# A helical minibinder against a LuxR-type domain

The target is an HTH luxR-type domain-containing protein from Actinomycetes: MGAMDDDQNGCEVSQSGGGWVLSSVQGRILEGVAAGFSSGRLSRELYLSSKTIDYHVRVMSDKLQAPNRVSLVSRAFVLQILRTDSWPPRIARETVD

The starting binder has 63 residues: QPEVERNPELLERVFLEEMEREIKEVPSPEFRRKLKKVAKKAGRAARQLGKETRREELEAAAE

Folding the sequences together gives this model.
């Protein structure tokens, strides 16, 4: 019913035609997730609620069609969203405003 | 899967297996080499996530 669209179906993420662009917040969250930070730690470091952290993780996961955090991180590296030549993890194209 | 999230060695193993699967699909040998290097660090990070999650649970129980 409300789950008419399973995790695998009906989602054409907005990447077609434009490429995926992270917000500054999403970039910081992705860097932390890749570094192994829990939602609790990210909440403290970014001054966001854990619920907000989990929301953004879900949004990014949906865009990359990643079923979990492990897949989110691996796809982020493979797609070069995260740099592969340095540690700690950093967004390859940093959002500048 | 709470057991996976609390088990640092298992979380690291699951991450490394996922990275290996993704790396197999990468056509560039140079990029595959870079990915293999970062995968080791990210696997250790996944292990740290498991430790941190366990630590936070213990701290919450102690309050």
């Amino acid at each position: 019913m409300g789950a008419m669209d399973d995790d695998q179906n009906g989602c054409e993420v907005s990447q077609s035609g434009g490429g995926w662009v992270l917000s500054s917040v999403q970039g910081r969250i992705l860097e932390g997730v890749a570094a192994g930070f829990s939602s609790g730690r990210l909440s403290r470091e970014l001054y966001l609620s854990s619920k907000t952290i989990d929301y953004h993780v879900r949004v990014m996961s949906d865009k990359l069609q990643a079923p979990n955090r492990v897949s989110l991180v691996s796809r982020a590296f493979v797609l070069q969203i995260l740099r592969t030549d340095s540690w700690p993890p950093r967004i390859a194209r940093e959002t500048v405003d | 899967q709470p057991e996976v999230e609390r088990n640092p060695e298992l979380l690291e193993r699951v991450f490394l297996e996922e990275m290996e699967r993704e790396i197999k699909e990468v056509p560039s040998p140079e990029f595959r080499r870079k990915l293999k290097k970062v995968a080791k660090k990210a696997g250790r990070a996944a292990r740290q996530l498991g430790k941190e999650t366990r630590r936070e649970e213990l701290e919450a129980a102690a309050e």

The site centers on a hydrophobic strip of the target, formed by V70, V73, F77 and V78, with R75 and W87 alongside. A more polar patch lies around target S38 and R41. The binder's first helix lies against the strip, and its second runs from there past W87 to the polar patch.

All structures and binding outcomes here are computed predictions, and none comes from an assay. Each round alters the current lead, the best design so far.

## Around target F77 and V78

Round 1 combines E22A, L35A and K41L. In the starting binder, E22 forms a salt bridge with target R75 and touches V78, L35 rests on target F77 and V78, and K41 lies against target W87. Predicted binding moves sharply downward. The variant has no reliably modelled placement. Shortening two side chains that meet V78 may be responsible, but the three changes cannot be separated.

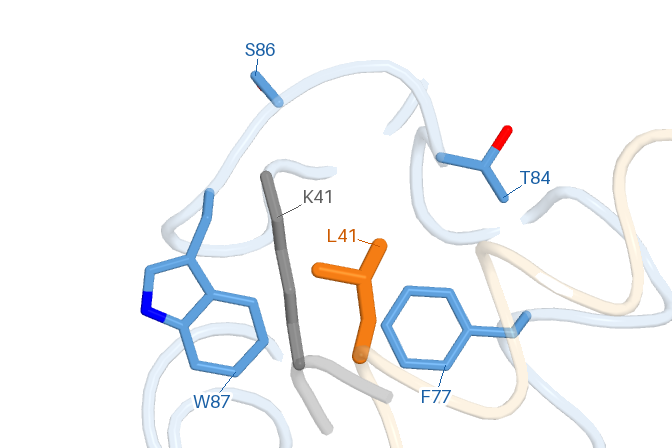
K41L near target F77 and W87, with the old side chain in gray, the new one in orange and target residues in blue. These views use one predicted model apiece and draw its polar contacts as dashes; the text goes by what most predictions agree on, which may be fewer bonds.

Round 2 turns to binder F31, which meets target V78, Q80 and T84 from the second helix. Introduce F31R and the result is little shift in predicted binding. Arginine keeps the Q80 contact and hydrogen-bonds to the V78 backbone, while binder L35 picks up T84. A polar contact apparently compensates for aromatic packing here. The lead keeps F31.

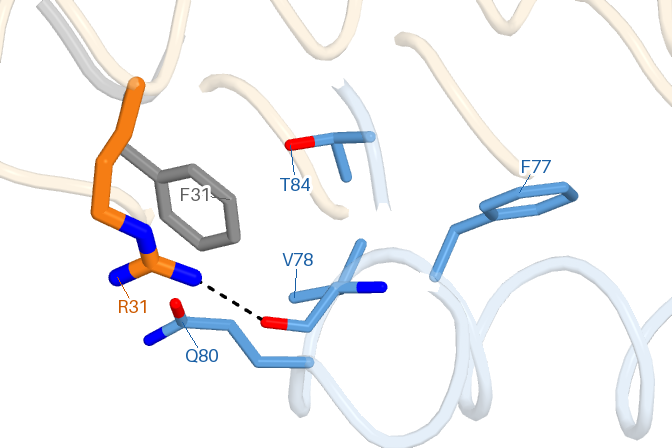
F31R beside target V78, Q80 and T84.

## Along the second helix

Round 3 makes A46M, at a binder alanine with no consistent target contact. Set against the current lead, the variant is predicted to bind tighter. Methionine reaches target A34, V70 and V73, and binder E52 gains a hydrogen bond to target S38. The long, flexible side chain probably fills hydrophobic space that a methyl group leaves empty. A46M is carried forward.

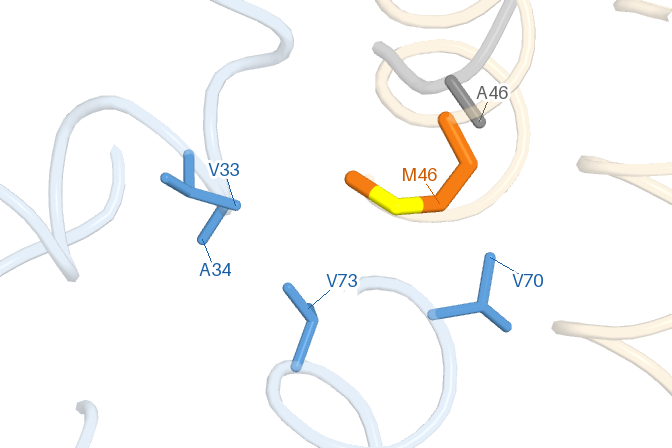
A46M among target V33, A34, V70 and V73.

Round 4 tries L35Y, replacing the leucine that covers target F77 and V78. The computed outlook is strongly negative. Tyrosine touches target V78 and T84 and hydrogen-bonds to Q80, but leaves F77, and binder F31 loses V78. The longer, rigid side chain seems to disrupt packing that its new hydrogen bond cannot replace.

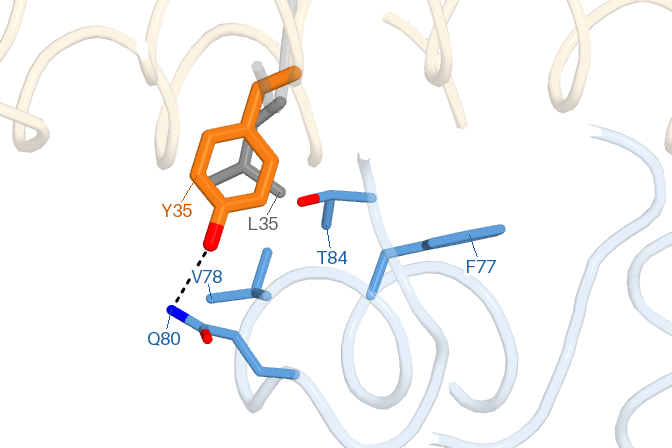
L35Y with target F77, V78, Q80 and T84.

Round 5 makes L49Q, where the binder's leucine lies over target loop residues G36 and S38. The predicted direction for binding is downward. Glutamine contacts target G36 and F37, and binder E52 loses a hydrogen bond to S38. An amide may sit less well on this loop than a nonpolar side chain, disturbing the polar contact nearby.

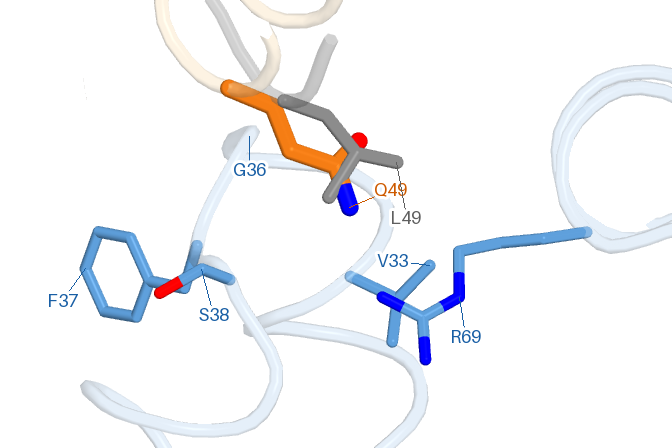
L49Q over target G36, F37 and S38.

Round 6 combines F31Y, K34R and L49P. Binder F31 meets target V78, Q80 and T84, K34 grazes T84, and L49 covers target G36 and S38. Together the changes bring a decline in predicted binding. Y31 hydrogen-bonds to the target's F77 backbone, R34 stays marginal, and P49 keeps only G36. Binder E52 loses its hydrogen bonds to S38, and M46 loses target A34. Proline, which tends to distort helices, is a plausible cause, though it is not tested alone.

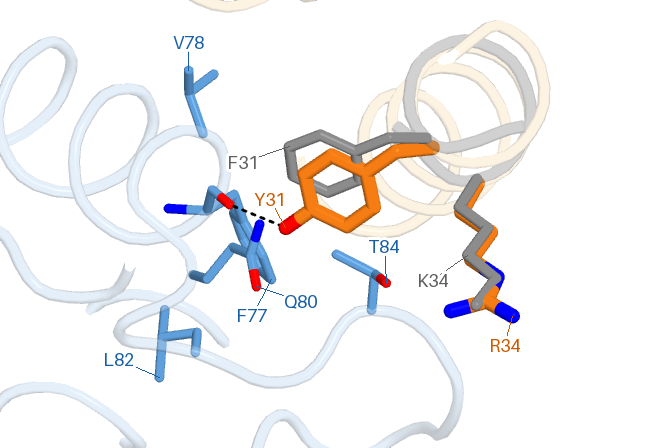
F31Y and K34R near target F77, Q80 and T84.

## The flanks at target W87 and R75

Round 7 makes L35F, K41R and A42L. Binder L35 sits on target F77 and V78, while K41 and A42 both meet target W87. Compared with the current lead, the variant is expected to bind far more weakly. F35 retains only F77, the new arginine stays on W87, and L42 touches both rings. Binder V38 loses both, which suggests that the added bulk displaces a well-seated neighbor.

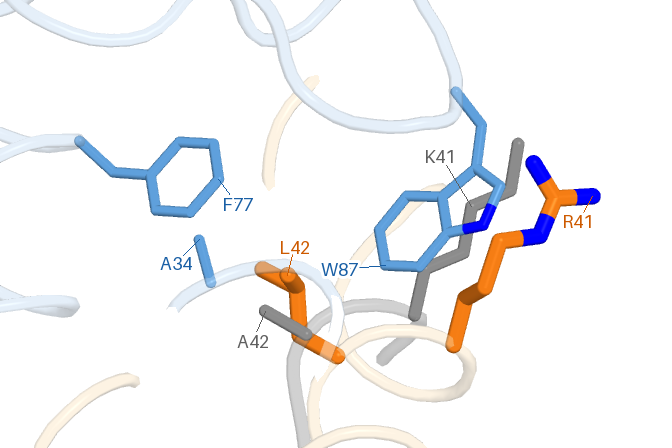
A42L and K41R beside target F77 and W87.

Round 8 tests E22D, shortening the first-helix glutamate that pairs with target R75 and touches V78. The predicted outlook is neutral. Aspartate gives up the salt bridge, keeps V78 and hydrogen-bonds to target S74, while binder M19 gains target F77. The ion pair therefore looks replaceable. The lead is unchanged.

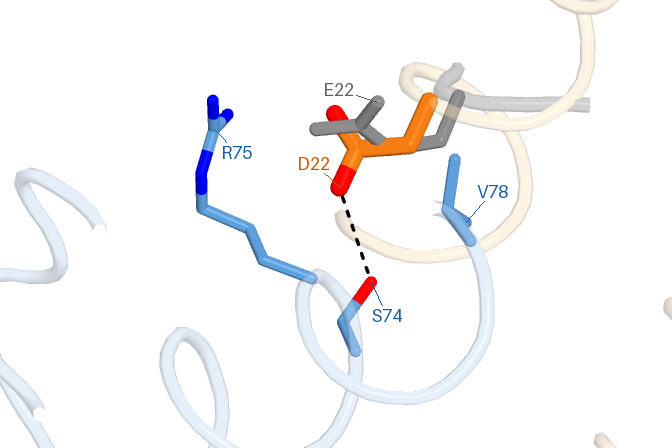
E22D with target S74, R75 and V78.

Round 9 makes A45I, at a binder alanine nestled against target A35 and W87. Modelled binding heads steeply downward. Isoleucine meets the same partners, but binder V38 loses W87, M46 loses target V73, and E52 loses its bond to the target's S38 backbone. Gains elsewhere, including a salt bridge from binder E5 to target R69, do not compensate. The branched side chain probably levers the second helix out of position.

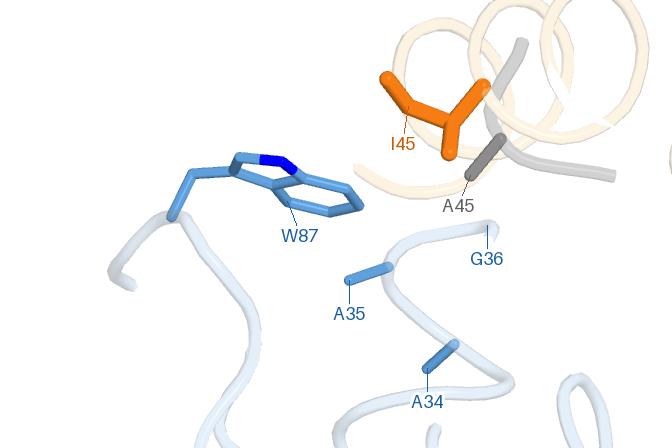
A45I against target A35 and W87.

Round 10 reverses the charge of binder K41, which lies along target W87. Introduce K41E and computed binding hardly moves, so the lead stands. Glutamate also rests on W87. The contact probably depends on the methylene groups that both side chains offer, with little role for the terminal charge.

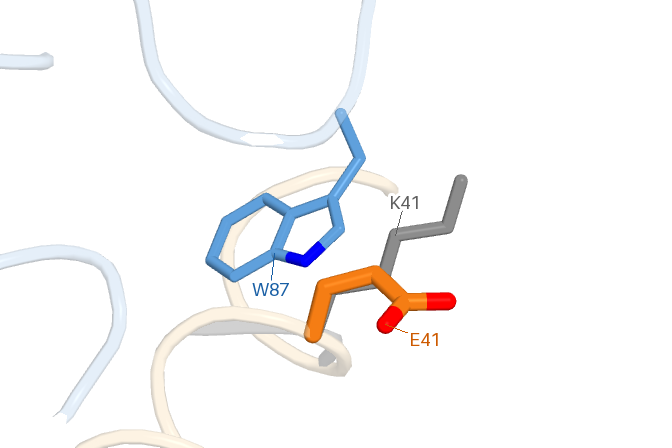
K41E alongside target W87.

Round 11 combines E22L, K34R and K41E. Binder E22 engages target R75 and V78, K34 brushes target T84, and K41 lies on target W87. Against the current lead, this variant is predicted to bind tighter. L22 nestles against target S74, R75 and V78, R34 hydrogen-bonds to T84, and E41 keeps W87. The gain comes despite binder R21 sitting near the like charge of R75. Since K41E alone is neutral, the leucine's packing or the arginine's hydrogen bond is the likelier source. All three changes are carried forward.

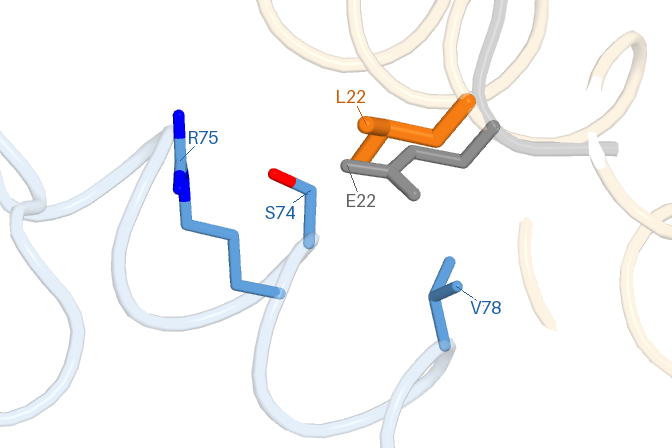
E22L beside target S74, R75 and V78.

## The target's loops

Round 12 makes Q1F, E52R and E56Q. Binder Q1 has no lasting contact, E52 and E56 both hydrogen-bond to target S38, and E52 also pairs with target R41. The predicted outlook is strongly negative. F1 finds target N68, but neither R52 nor Q56 holds a stable contact. Removing both carboxylates and placing a positive charge near the target's arginine probably releases this end of the helix.

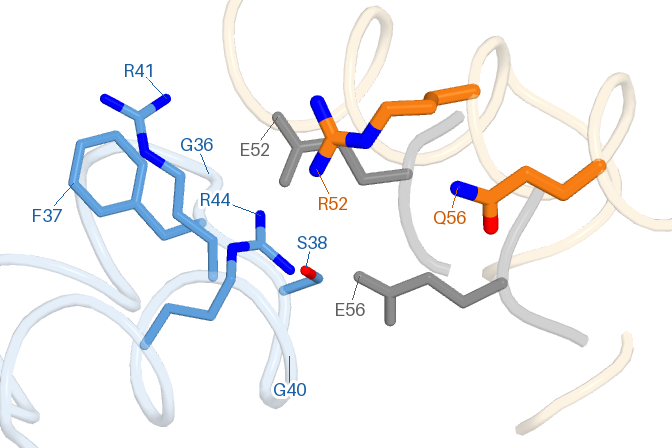
E52R and E56Q near target S38, R41 and R44.

Round 13 combines L11F, R34H and A45I. Binder L11 skims target V70, R34 bonds to target T84, and A45 meets target A35 and W87. The direction of predicted binding is sharply downward. F11 rests on V70 and H34 hydrogen-bonds to T84, but I45 keeps only W87. Binder V38 again loses W87, while F31 and A42 lose target V78 and F77, respectively. Round 9 suggests that A45I could be enough to explain the fall.

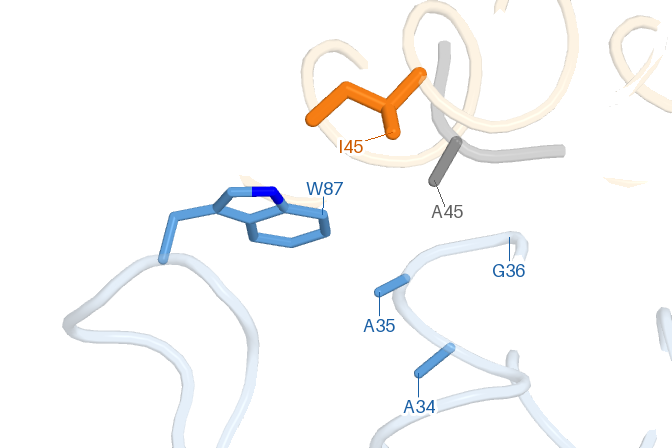
A45I with target A34, A35, G36 and W87.

## From target V70 to T84

Round 14 returns to binder L11, at the margin of target V70. Introduce L11A and what follows is an improvement in predicted binding. Alanine also makes only glancing contact, but binder E5 now touches target N68 and hydrogen-bonds to the R69 backbone. Binder M46 gains contact with V70, while L49 loses target S38. The benefit seems indirect, with a smaller side chain letting the binder's N-terminal loop settle closer. L11A joins the lead.

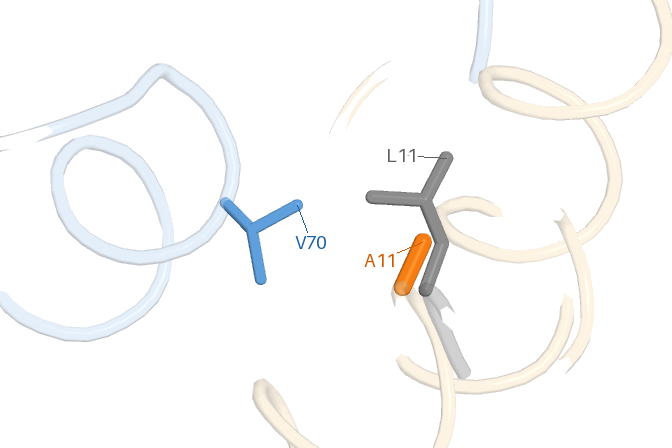
L11A next to target V70.

Round 15 makes A11W, replacing that alanine at the fringe of target V70. Relative to the current lead, the variant is predicted to bind more weakly. Tryptophan makes fuller contact with V70, but binder E5 loses its hold on target N68 and R69. Bulk here appears to gain local packing at the loop's expense.

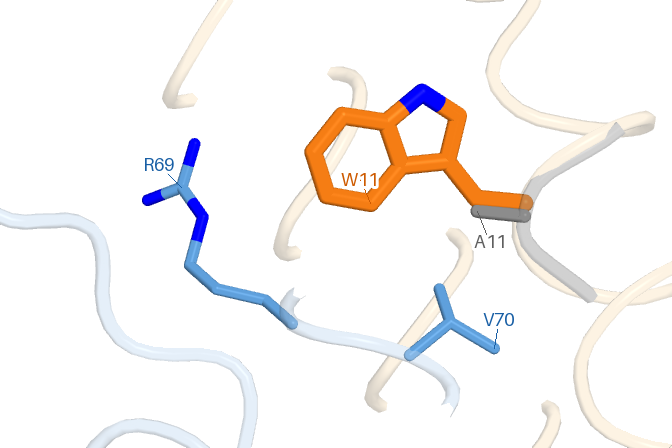
A11W near target R69 and V70.

Round 16 tries F15R, at the first-helix ring that covers target V70, V73 and S74. The computed outlook for binding is very poor. No dependable bound arrangement emerges, so the new contacts are unknown. Burying a charge against two valines while giving up aromatic packing is the probable cost.

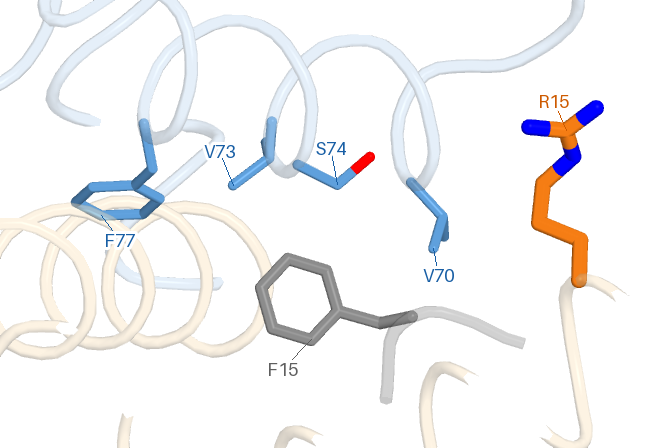
F15R, laid onto the earlier design's pose, with target V70, V73, S74 and F77.

Round 17 makes R34Y, at a binder arginine that only grazes target T84 and D85 in the current lead. Predicted binding turns sharply downward. The variant cannot be placed with confidence, and the arginine's slight contacts do not explain so large a loss.

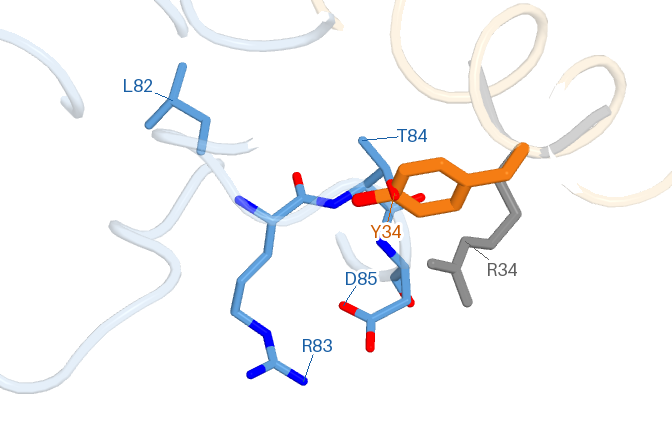
R34Y, laid onto the earlier design's pose, near target T84 and D85.

## What the target asks of a binder

The best design is the lead from round 14, carrying L11A, E22L, K34R, K41E and A46M. Its interface is modelled with confidence, and it is predicted to bind far better than the start.

Its sequence is: QPEVERNPELAERVFLEEMERLIKEVPSPEFRRRLKKVAKEAGRAMRQLGKETRREELEAAAE

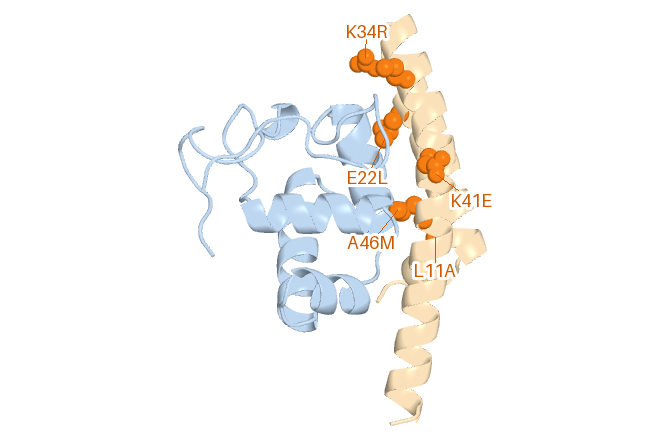
The final complex, with the target in pale blue, the binder in pale orange and side chains that differ from the start as orange spheres.

The predictions favor a closely fitted hydrophobic center. Binder F15 and M46 cover target V70 and V73, L35 covers target F77 and V78, and V38, A42 and A45 line target W87. At the polar end, they favor leucine at binder position 49 over target G36, with glutamates at 52 and 56 facing target S38 and R41.

A small residue is preferred at binder position 11, apparently leaving room for E5 to reach target N68 and R69. Leucine at 22 and arginine at 34 are favored in combination, while position 31 tolerates arginine and position 41 accepts either charge.

The predictions disfavor aromatic rings at binder position 35, added bulk at 11 or 45, arginine at 15, tyrosine at 34, glutamine and probably proline at 49, and removal of the acidic pair at 52 and 56. On this surface, a larger side chain seems to help where it fills vacant space and to hurt where it pushes its neighbors off the target.